# Shaping a minibinder for a Bacillus DUF4158 protein

Target, a DUF4158 domain-containing protein from the Bacillus cereus group, possibly a single domain of it: MKKNWTEDELLENFILVDIERKLIGNKTGASRLGFTVLLKYFQYEARFPVEKNDIPKTVVEYIAKQLNLSSDLFDQYRWGSEERNYTYHRKQIRDFFSLKSLLIQKESAWNNG

Starting binder, 87 residues: PSEEERKRNLKIGQKQTREMAKLLKKIVEIAERKEIKDLKIQLKIRKSYRFINEFARLVRAGADFEYLTKLVRVRMNFLKRLLKEVE

A model of the two together, with the target as the first chain:
Amino acid sequence: MKKNWTEDELLENFILVDIERKLIGNKTGASRLGFTVLLKYFQYEARFPVEKNDIPKTVVEYIAKQLNLSSDLFDQYRWGSEERNYTYHRKQIRDFFSLKSLLIQKESAWNNG
Amino acid sequence: PSEEERKRNLKIGQKQTREMAKLLKKIVEIAERKEIKDLKIQLKIRKSYRFINEFARLVRAGADFEYLTKLVRVRMNFLKRLLKEVE
């Protein structure tokens, strides 16, 4: 992911919408921020980040502001395949963006009224 | 804002929603005709659909007009670039 982002680019790519806020649900603290960063990164790159440093601080800060959280909570997010929350969050995100769901979203775009 | 301003802003927002939806429909039609399977493009289409639905909801709720204007500008520019990607 590129490191430099304008305000317009952040708004274009990383604004949270209602269905995403519903997916985030009642997650709190580091899990709330970490999950949302993974969600918006995957939406942009069509893959998960390999490490936390793959996400620019400006992007993390932009997301944290929308959640009313300190961006420092991202440092506390437990990362890696051995972390059950991290593994579960990636599964939730894959299911949200699954190819089977893309067929359903196409029909919804058709019924856009 | 005055009641007259509120009614005017609602009509403008509804027109802007239709304009974004029209452009997205054109993009989807092209992507389907060309059988584009690129996951990044599919995610951009899905994001745009969700954004337009959220925009329409915010228009109906009477969200701040200057904020809505910024959202439309940003999304219309995104859709124009996406159109070029699929063409």
């Amino acid at each position: 992911m590129k490191k430099n982002w304008t305000e317009d680019e952040l708004l274009e790519n990383f604004i949270l919408v209602d269905i995403e806020r519903k997916l985030i649900g009642n997650k709190t603290g580091a899990s709330r921020l970490g999950f949302t960063v993974l969600l918006k990164y995957f939406q942009y790159e069509a893959r998960f980040p390999v490490e936390k440093n793959d996400i620019p601080k400006t992007v993390v800060e932009y997301i944290a502001k929308q959640l009313n959280l300190s961006s420092d909570l991202f440092d506390q997010y437990r990362w890696g395949s051995e972390e059950r929350n991290y593994t579960y969050h990636r599964k939730q995100i894959r299911d949200f963006f699954s190819l089977k769901s893309l067929l359903i979203q196409k029909e919804s775009a058709w019924n856009n009224g | 804002p005055s009641e007259e301003e509120r009614k005017r802003n609602l009509k403008i927002g509804q027109k802007q929603t239709r304009e974004m939806a029209k452009l997205l429909k054109k993009i989807v039609e092209i992507a389907e005709r060309k059988e584009i399977k690129d996951l990044k493009i599919q995610l951009k289409i899905r994001k745009s659909y969700r954004f337009i639905n959220e925009f329409a909801r915010l228009v109906r709720a009477g969200a701040d007009f200057e904020y809505l204007t910024k959202l439309v500008r940003v999304r219309m520019n995104f859709l124009k670039r996406l159109l070029k990607e699929v063409e």

The binder has three helices. Helix 3 lies against target D8, L11 and E12. Helix 2 runs past the target loop holding I15 and V17 and across a patch formed by Q43, A46 and F97, while helix 1 reaches target K106. Every structure and binding effect here is a computer prediction, with nothing measured.

Each round makes substitutions in the parent sequence, the best binder so far, and is judged against it.

## Helix 2 and the contacts on either side

Binder L39 in helix 2 rests on target A46, and L71 in helix 3 on target L11. What happens when round 1 combines L39->V and L71->F?

By the model, the variant is less likely to bind. V39 still meets A46, and F71 touches both L11 and target I15, but binder F51 loses its contact with I15. The new ring may crowd F51 out, although the shorter valine could also be responsible.

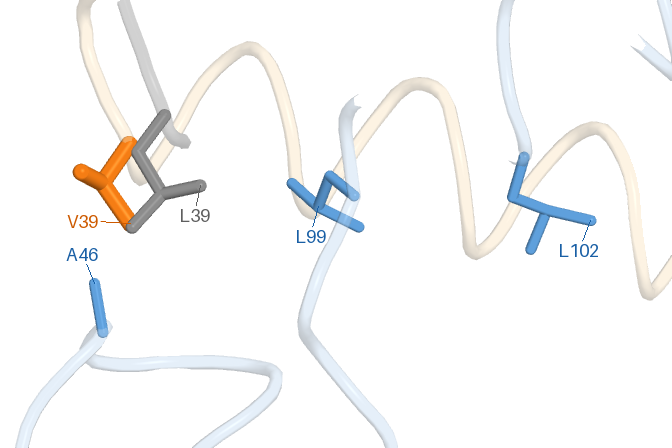
L39->V beside target A46, L99 and L102, with the old side chain in gray, the new one in orange and target residues in blue. Dashes in these pictures mark polar contacts in a single prediction; the discussion ignores those that don't recur across predictions.

Round 2 pairs L43->Q with N53->Q, both in helix 2. L43 nestles against target Q43, A46 and F97, while N53 has no lasting partner. How do the glutamines fare?

Binding becomes far less likely in the model, which cannot place the binder reliably. A polar amide probably suits that largely nonpolar patch poorly, but neither substitution is tested alone.

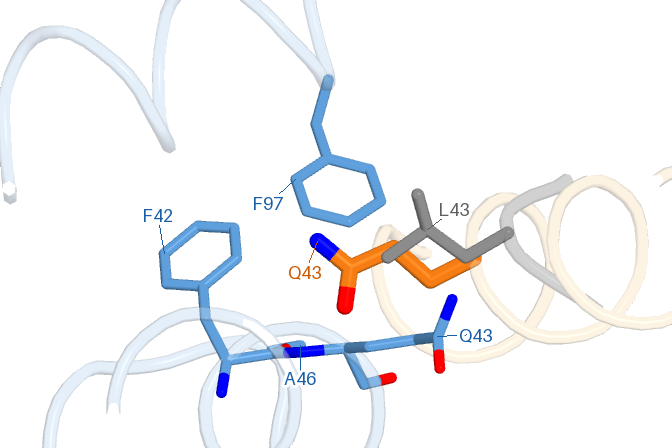
L43->Q with target F42, Q43, A46 and F97.

Y49 in helix 2 hydrogen-bonds to the backbone of target S108 and leans on A109. What does Y49->V do in round 3?

The predicted chance of binding hardly moves, and the parent sequence stays. V49 touches target Q105 and A109, and binder R46 gains a hydrogen bond to the backbone of target S98. The tyrosine's own hydrogen bond seems dispensable.

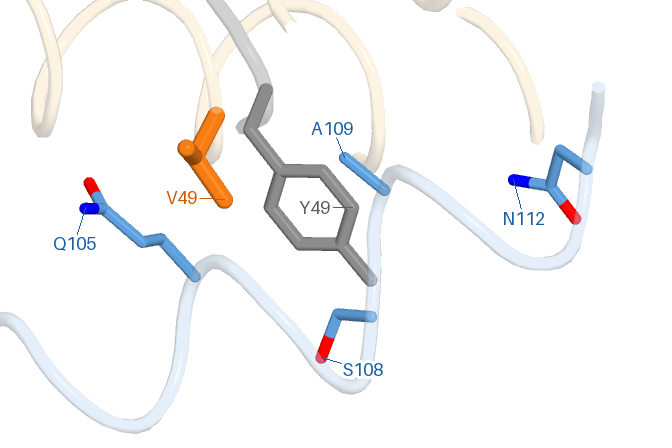
Y49->V with target Q105, S108 and A109.

E32 in helix 1 forms a salt bridge with target K106, and R81 in helix 3 forms one with target E12. What follows from E32->I with R81->Q in round 4?

The model finds this binder much less likely to bind and gives it no dependable position. Neither replacement is charged, so losing the salt bridges is a plausible cause, though this round cannot divide the effect between them.

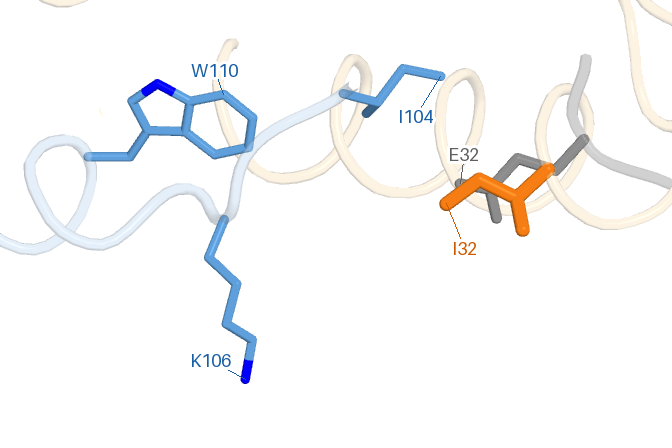
E32->I with target I104, K106 and W110.

## The edges of the interface

Round 5 returns to Y49, with its contacts to target S108 and A109. How does a smaller ring perform in Y49->H?

The variant is about as likely to bind as the parent sequence, by the model, and is set aside. H49 lies against target Q105 and W110, so new packing may make up for the old contacts.

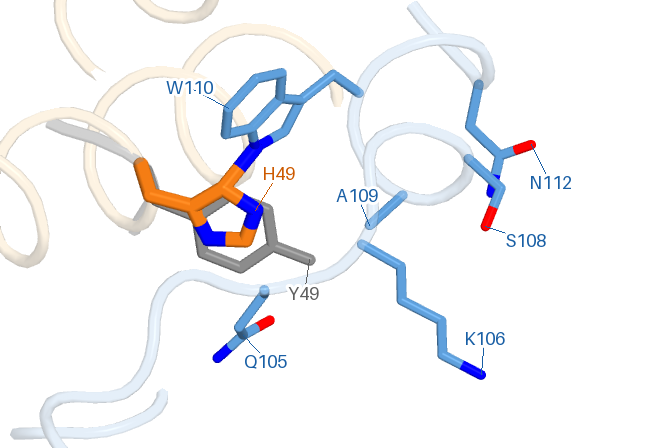
Y49->H with target Q105, S108, A109 and W110.

In round 6, R81->Y alone replaces the arginine paired with target E12. What is the effect?

Predicted binding is far less likely. Y81 finds no consistent partner, and binder V74 loses touch with target D8. Tyrosine cannot offer the glutamate a positive charge, which suggests that the salt bridge secures this end of helix 3. That would also fit round 4.

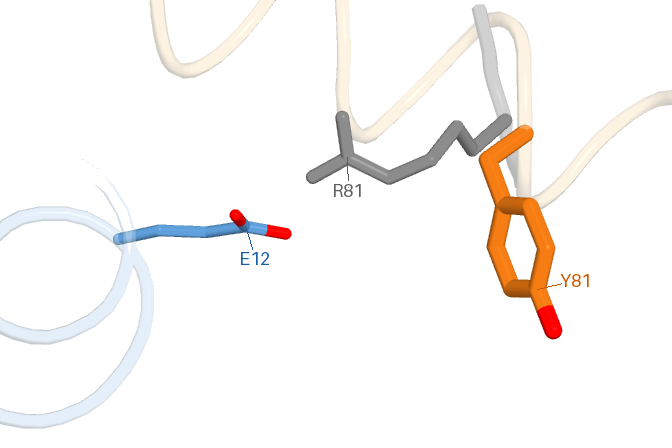
R81->Y with target E12.

K40 in helix 2 lies along target E45 and forms a salt bridge with it. What comes of K40->H in round 7?

The model sees no real change in the likelihood of binding, so lysine stays. H40 hydrogen-bonds to the backbone of E45 and presses against E45 and A46 on the target, apparently a fair exchange for the charge pair.

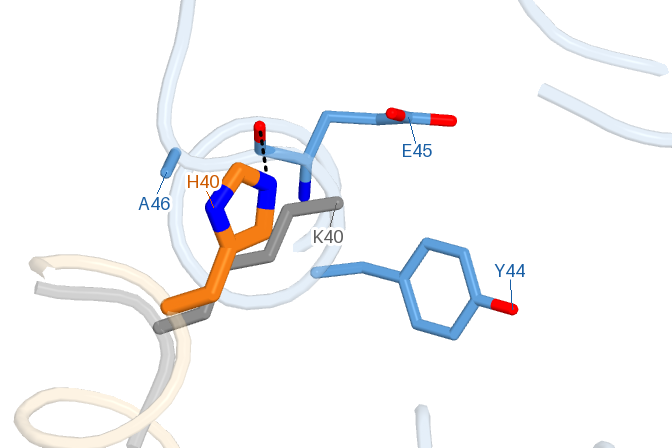
K40->H with target Y44, E45 and A46.

E29 in helix 1 makes no persistent contact with the target. Does E29->L in round 8 alter the prediction?

Binding is about equally likely, by the model, and the substitution is dropped. L29 also fails to engage the target, so its nonpolar surface presumably adds nothing to the interface.

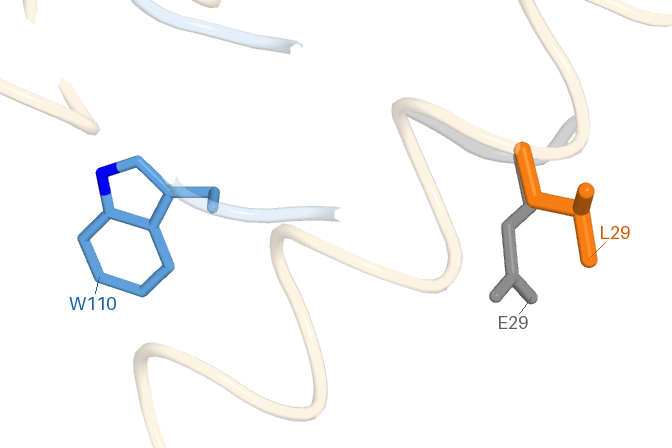
E29->L with target W110.

Round 9 tries Y49->I, again replacing the tyrosine that meets target S108 and A109. How does this branched side chain compare?

It leaves the modelled likelihood of binding much as it was, and is not kept. I49 settles against target W110. With valine, histidine and isoleucine all tolerated, position 49 looks permissive.

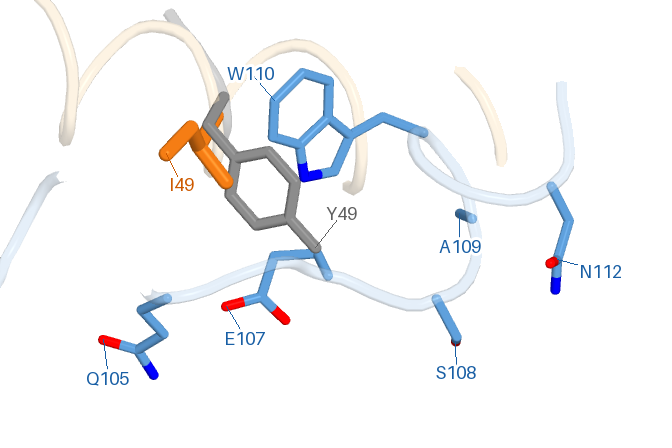
Y49->I with target S108, A109 and W110.

Round 10 combines Y49->I, at that same S108 and A109 contact, with K70->L in helix 3, where the lysine rests on target L11. What does the pair do?

This binder is far less likely to bind, by the model, and its placement is uncertain. Since Y49->I alone is neutral, the loss points to K70->L or to the combination. The contacts do not explain it, though lysine's flexible chain and charge may matter near an acidic target helix.

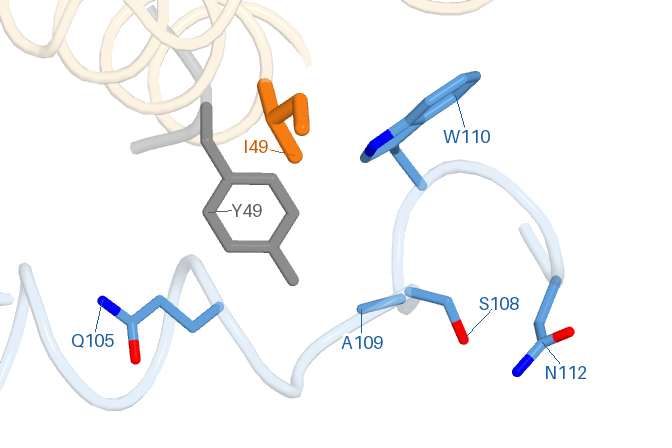
Y49->I with target Q105, S108, A109 and W110.

Q42 in helix 2 only grazes target L102. What happens when Q42->E adds a negative charge in round 11?

The model rates binding as roughly equally likely, and the parent sequence is still the starting design. E42 holds no steady contact, and the lost touch was probably too light to matter.

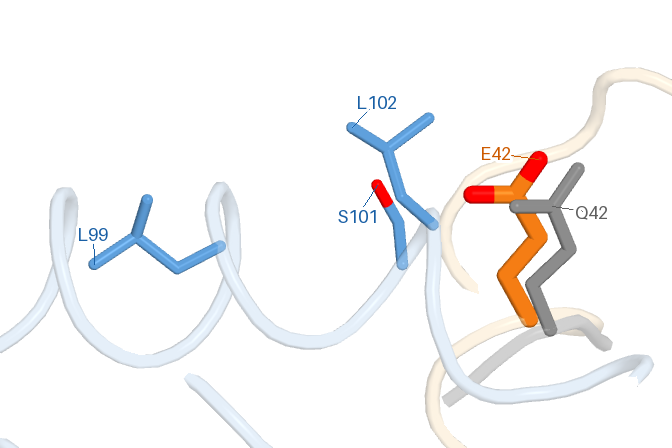
Q42->E with target L99, S101 and L102.

## The V17 loop and the target's C-terminal region

E54 in helix 2 lies against target V17. What does round 12 yield with E54->Y?

The variant is more likely to bind, by the model, and becomes the parent sequence. Y54 covers target V17 and D18, and binder R57 gains a salt bridge to D18. A ring probably suits the valine better, and removing a negative charge near D18 may help the arginine pair with it.

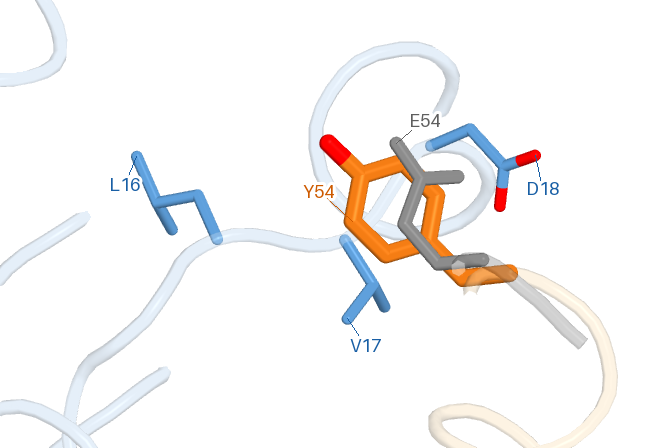
E54->Y with target L16, V17 and D18.

K25 in helix 1 just brushes target N111. How does K25->R, which keeps the charge, fare in round 13?

The computed chance of binding is essentially level, so lysine remains. R25 lies on target W110, and binder R46 picks up a contact with target S101. Arginine often pairs well with tryptophan, but the added contacts bring no evident benefit here.

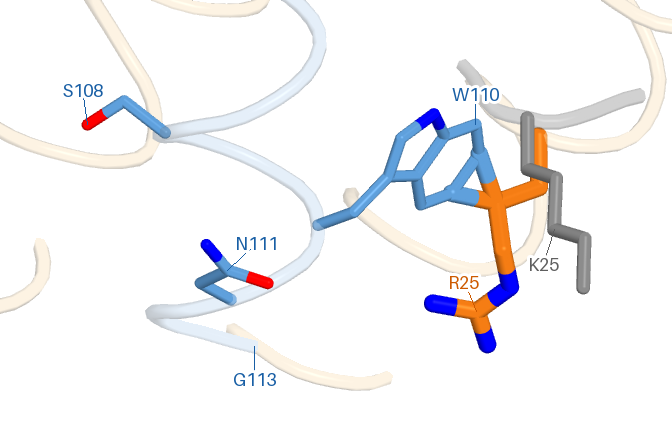
K25->R with target S108, W110 and N111.

In the current parent sequence, R46 of helix 2 hydrogen-bonds to the backbone of target S98. What is the result of R46->I in round 14?

By the model, binding is more likely, and I46 is carried forward alongside Y54. The isoleucine only skims target F97, while binder R50 gains a hydrogen bond to the backbone of target F96. A compact nonpolar residue may suit these surroundings and leave R50 room to settle.

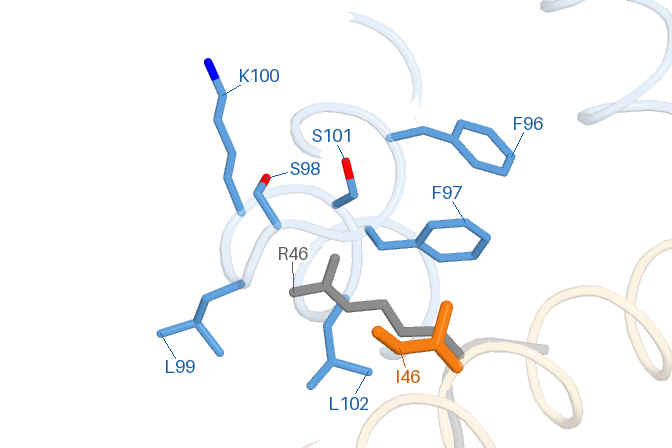
R46->I with target F96, F97, S98 and L102.

A21 in helix 1 makes glancing contact with target W110. What does round 15 show for A21->G?

The binder is neither clearly more nor less likely to bind in the model, and alanine is retained. G21 remains at the fringe of W110, so the methyl group seems to contribute little.

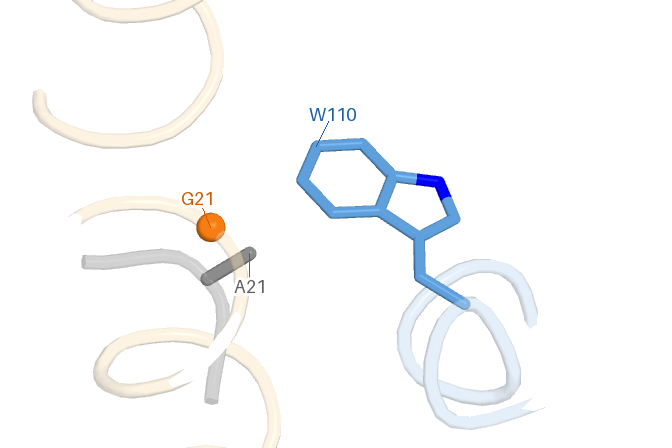
A21->G with target W110.

## The faces of helices 2 and 3

V74 in helix 3 fits among target D8, L11 and E12. What follows from V74->A in round 16?

The model makes this variant less likely to bind. A74 keeps L11 and E12 but misses D8, and binder K70 and F78 lose their contacts with L11 and E12, respectively. Valine's bulk probably helps seat this whole stretch of helix.

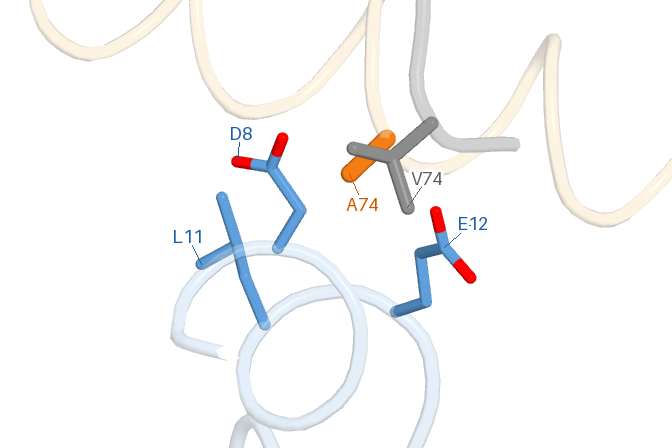
V74->A with target D8, L11 and E12.

I45 in helix 2 has no regular target partner. Does the longer side chain of I45->M matter in round 17?

Predicted binding is about as likely as before, and the parent sequence stands. M45 gains no lasting contact either, which suggests the position lies outside the working interface.

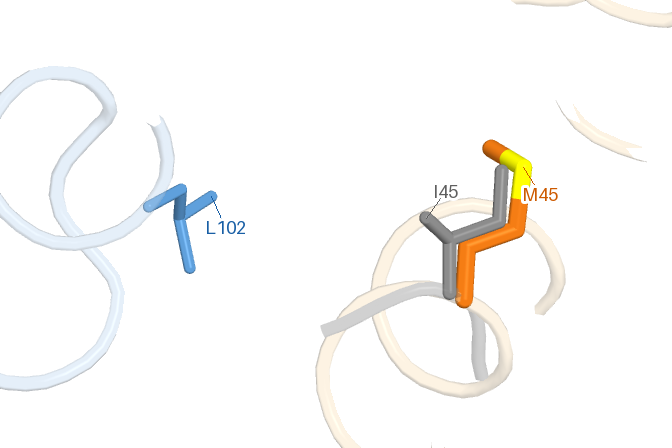
I45->M with target L102.

Round 18 joins Y49->V with R50->H in helix 2. Y49 now touches target Q105, A109 and W110, while R50 lies on target I19 and F96 and hydrogen-bonds to the F96 backbone. How does this pair do?

It is more likely to bind, by the model, and both substitutions are kept. The binder shifts on the target. V49 barely reaches A109, and H50 keeps I19 while hydrogen-bonding to Q105. Binder I46 now meets target Q105 and K106, and R57 adds packing against D18. The smaller side chains may let helix 2 reseat. Y49->V was neutral on an earlier parent, but R50->H is never tested alone, so the gain belongs to the pair.

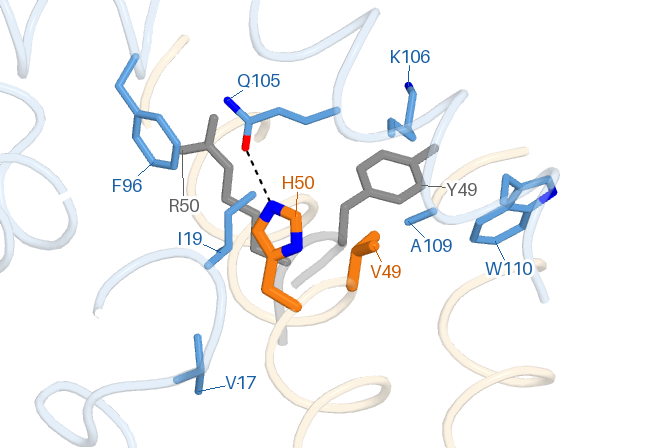
Y49->V and R50->H with target I19, F96, Q105 and A109.

## The whole interface

The best design carries R46->I, Y49->V, R50->H and E54->Y. By the model, it is far more likely to bind than the starting design, and its interface is predicted with confidence.

Final binder: PSEEERKRNLKIGQKQTREMAKLLKKIVEIAERKEIKDLKIQLKIIKSVHFINYFARLVRAGADFEYLTKLVRVRMNFLKRLLKEVE

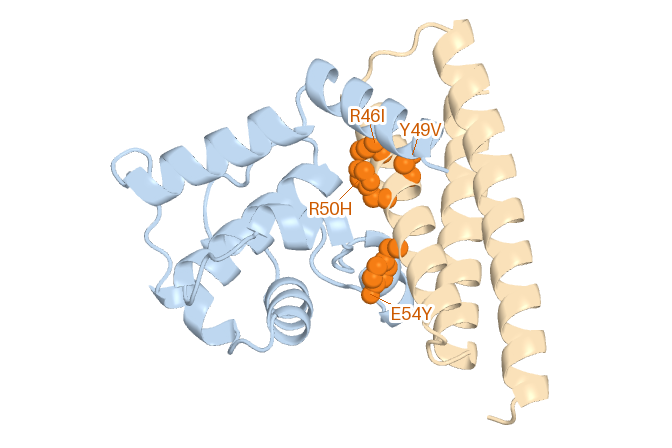
The final complex, with the target in pale blue, the binder in pale orange and the side chains that differ from the start as orange spheres.

## What this target wants

On helix 2, the predictions favor a nonpolar center, with binder L43 against target F42, Q43, A46, F97 and L102, and I46 against L102, Q105 and K106. They also favor the compact pair V49 and H50, and an aromatic Y54 over target V17 and D18, with R57 supplying a positive charge for D18.

On helix 3, they favor valine over alanine at position 74 and a positively charged R81 opposite target E12. Binder K70 and L71, both on target L11, are best retained, as are L39 and E32, although the evidence for these comes only from paired substitutions.

Binder positions 21, 25, 29, 40, 42, 45 and 49 tolerate the single substitutions tried. The predictions argue against removing the charge at 81 or shrinking 74 and, less certainly, against a polar residue at 43 or extra bulk at 71.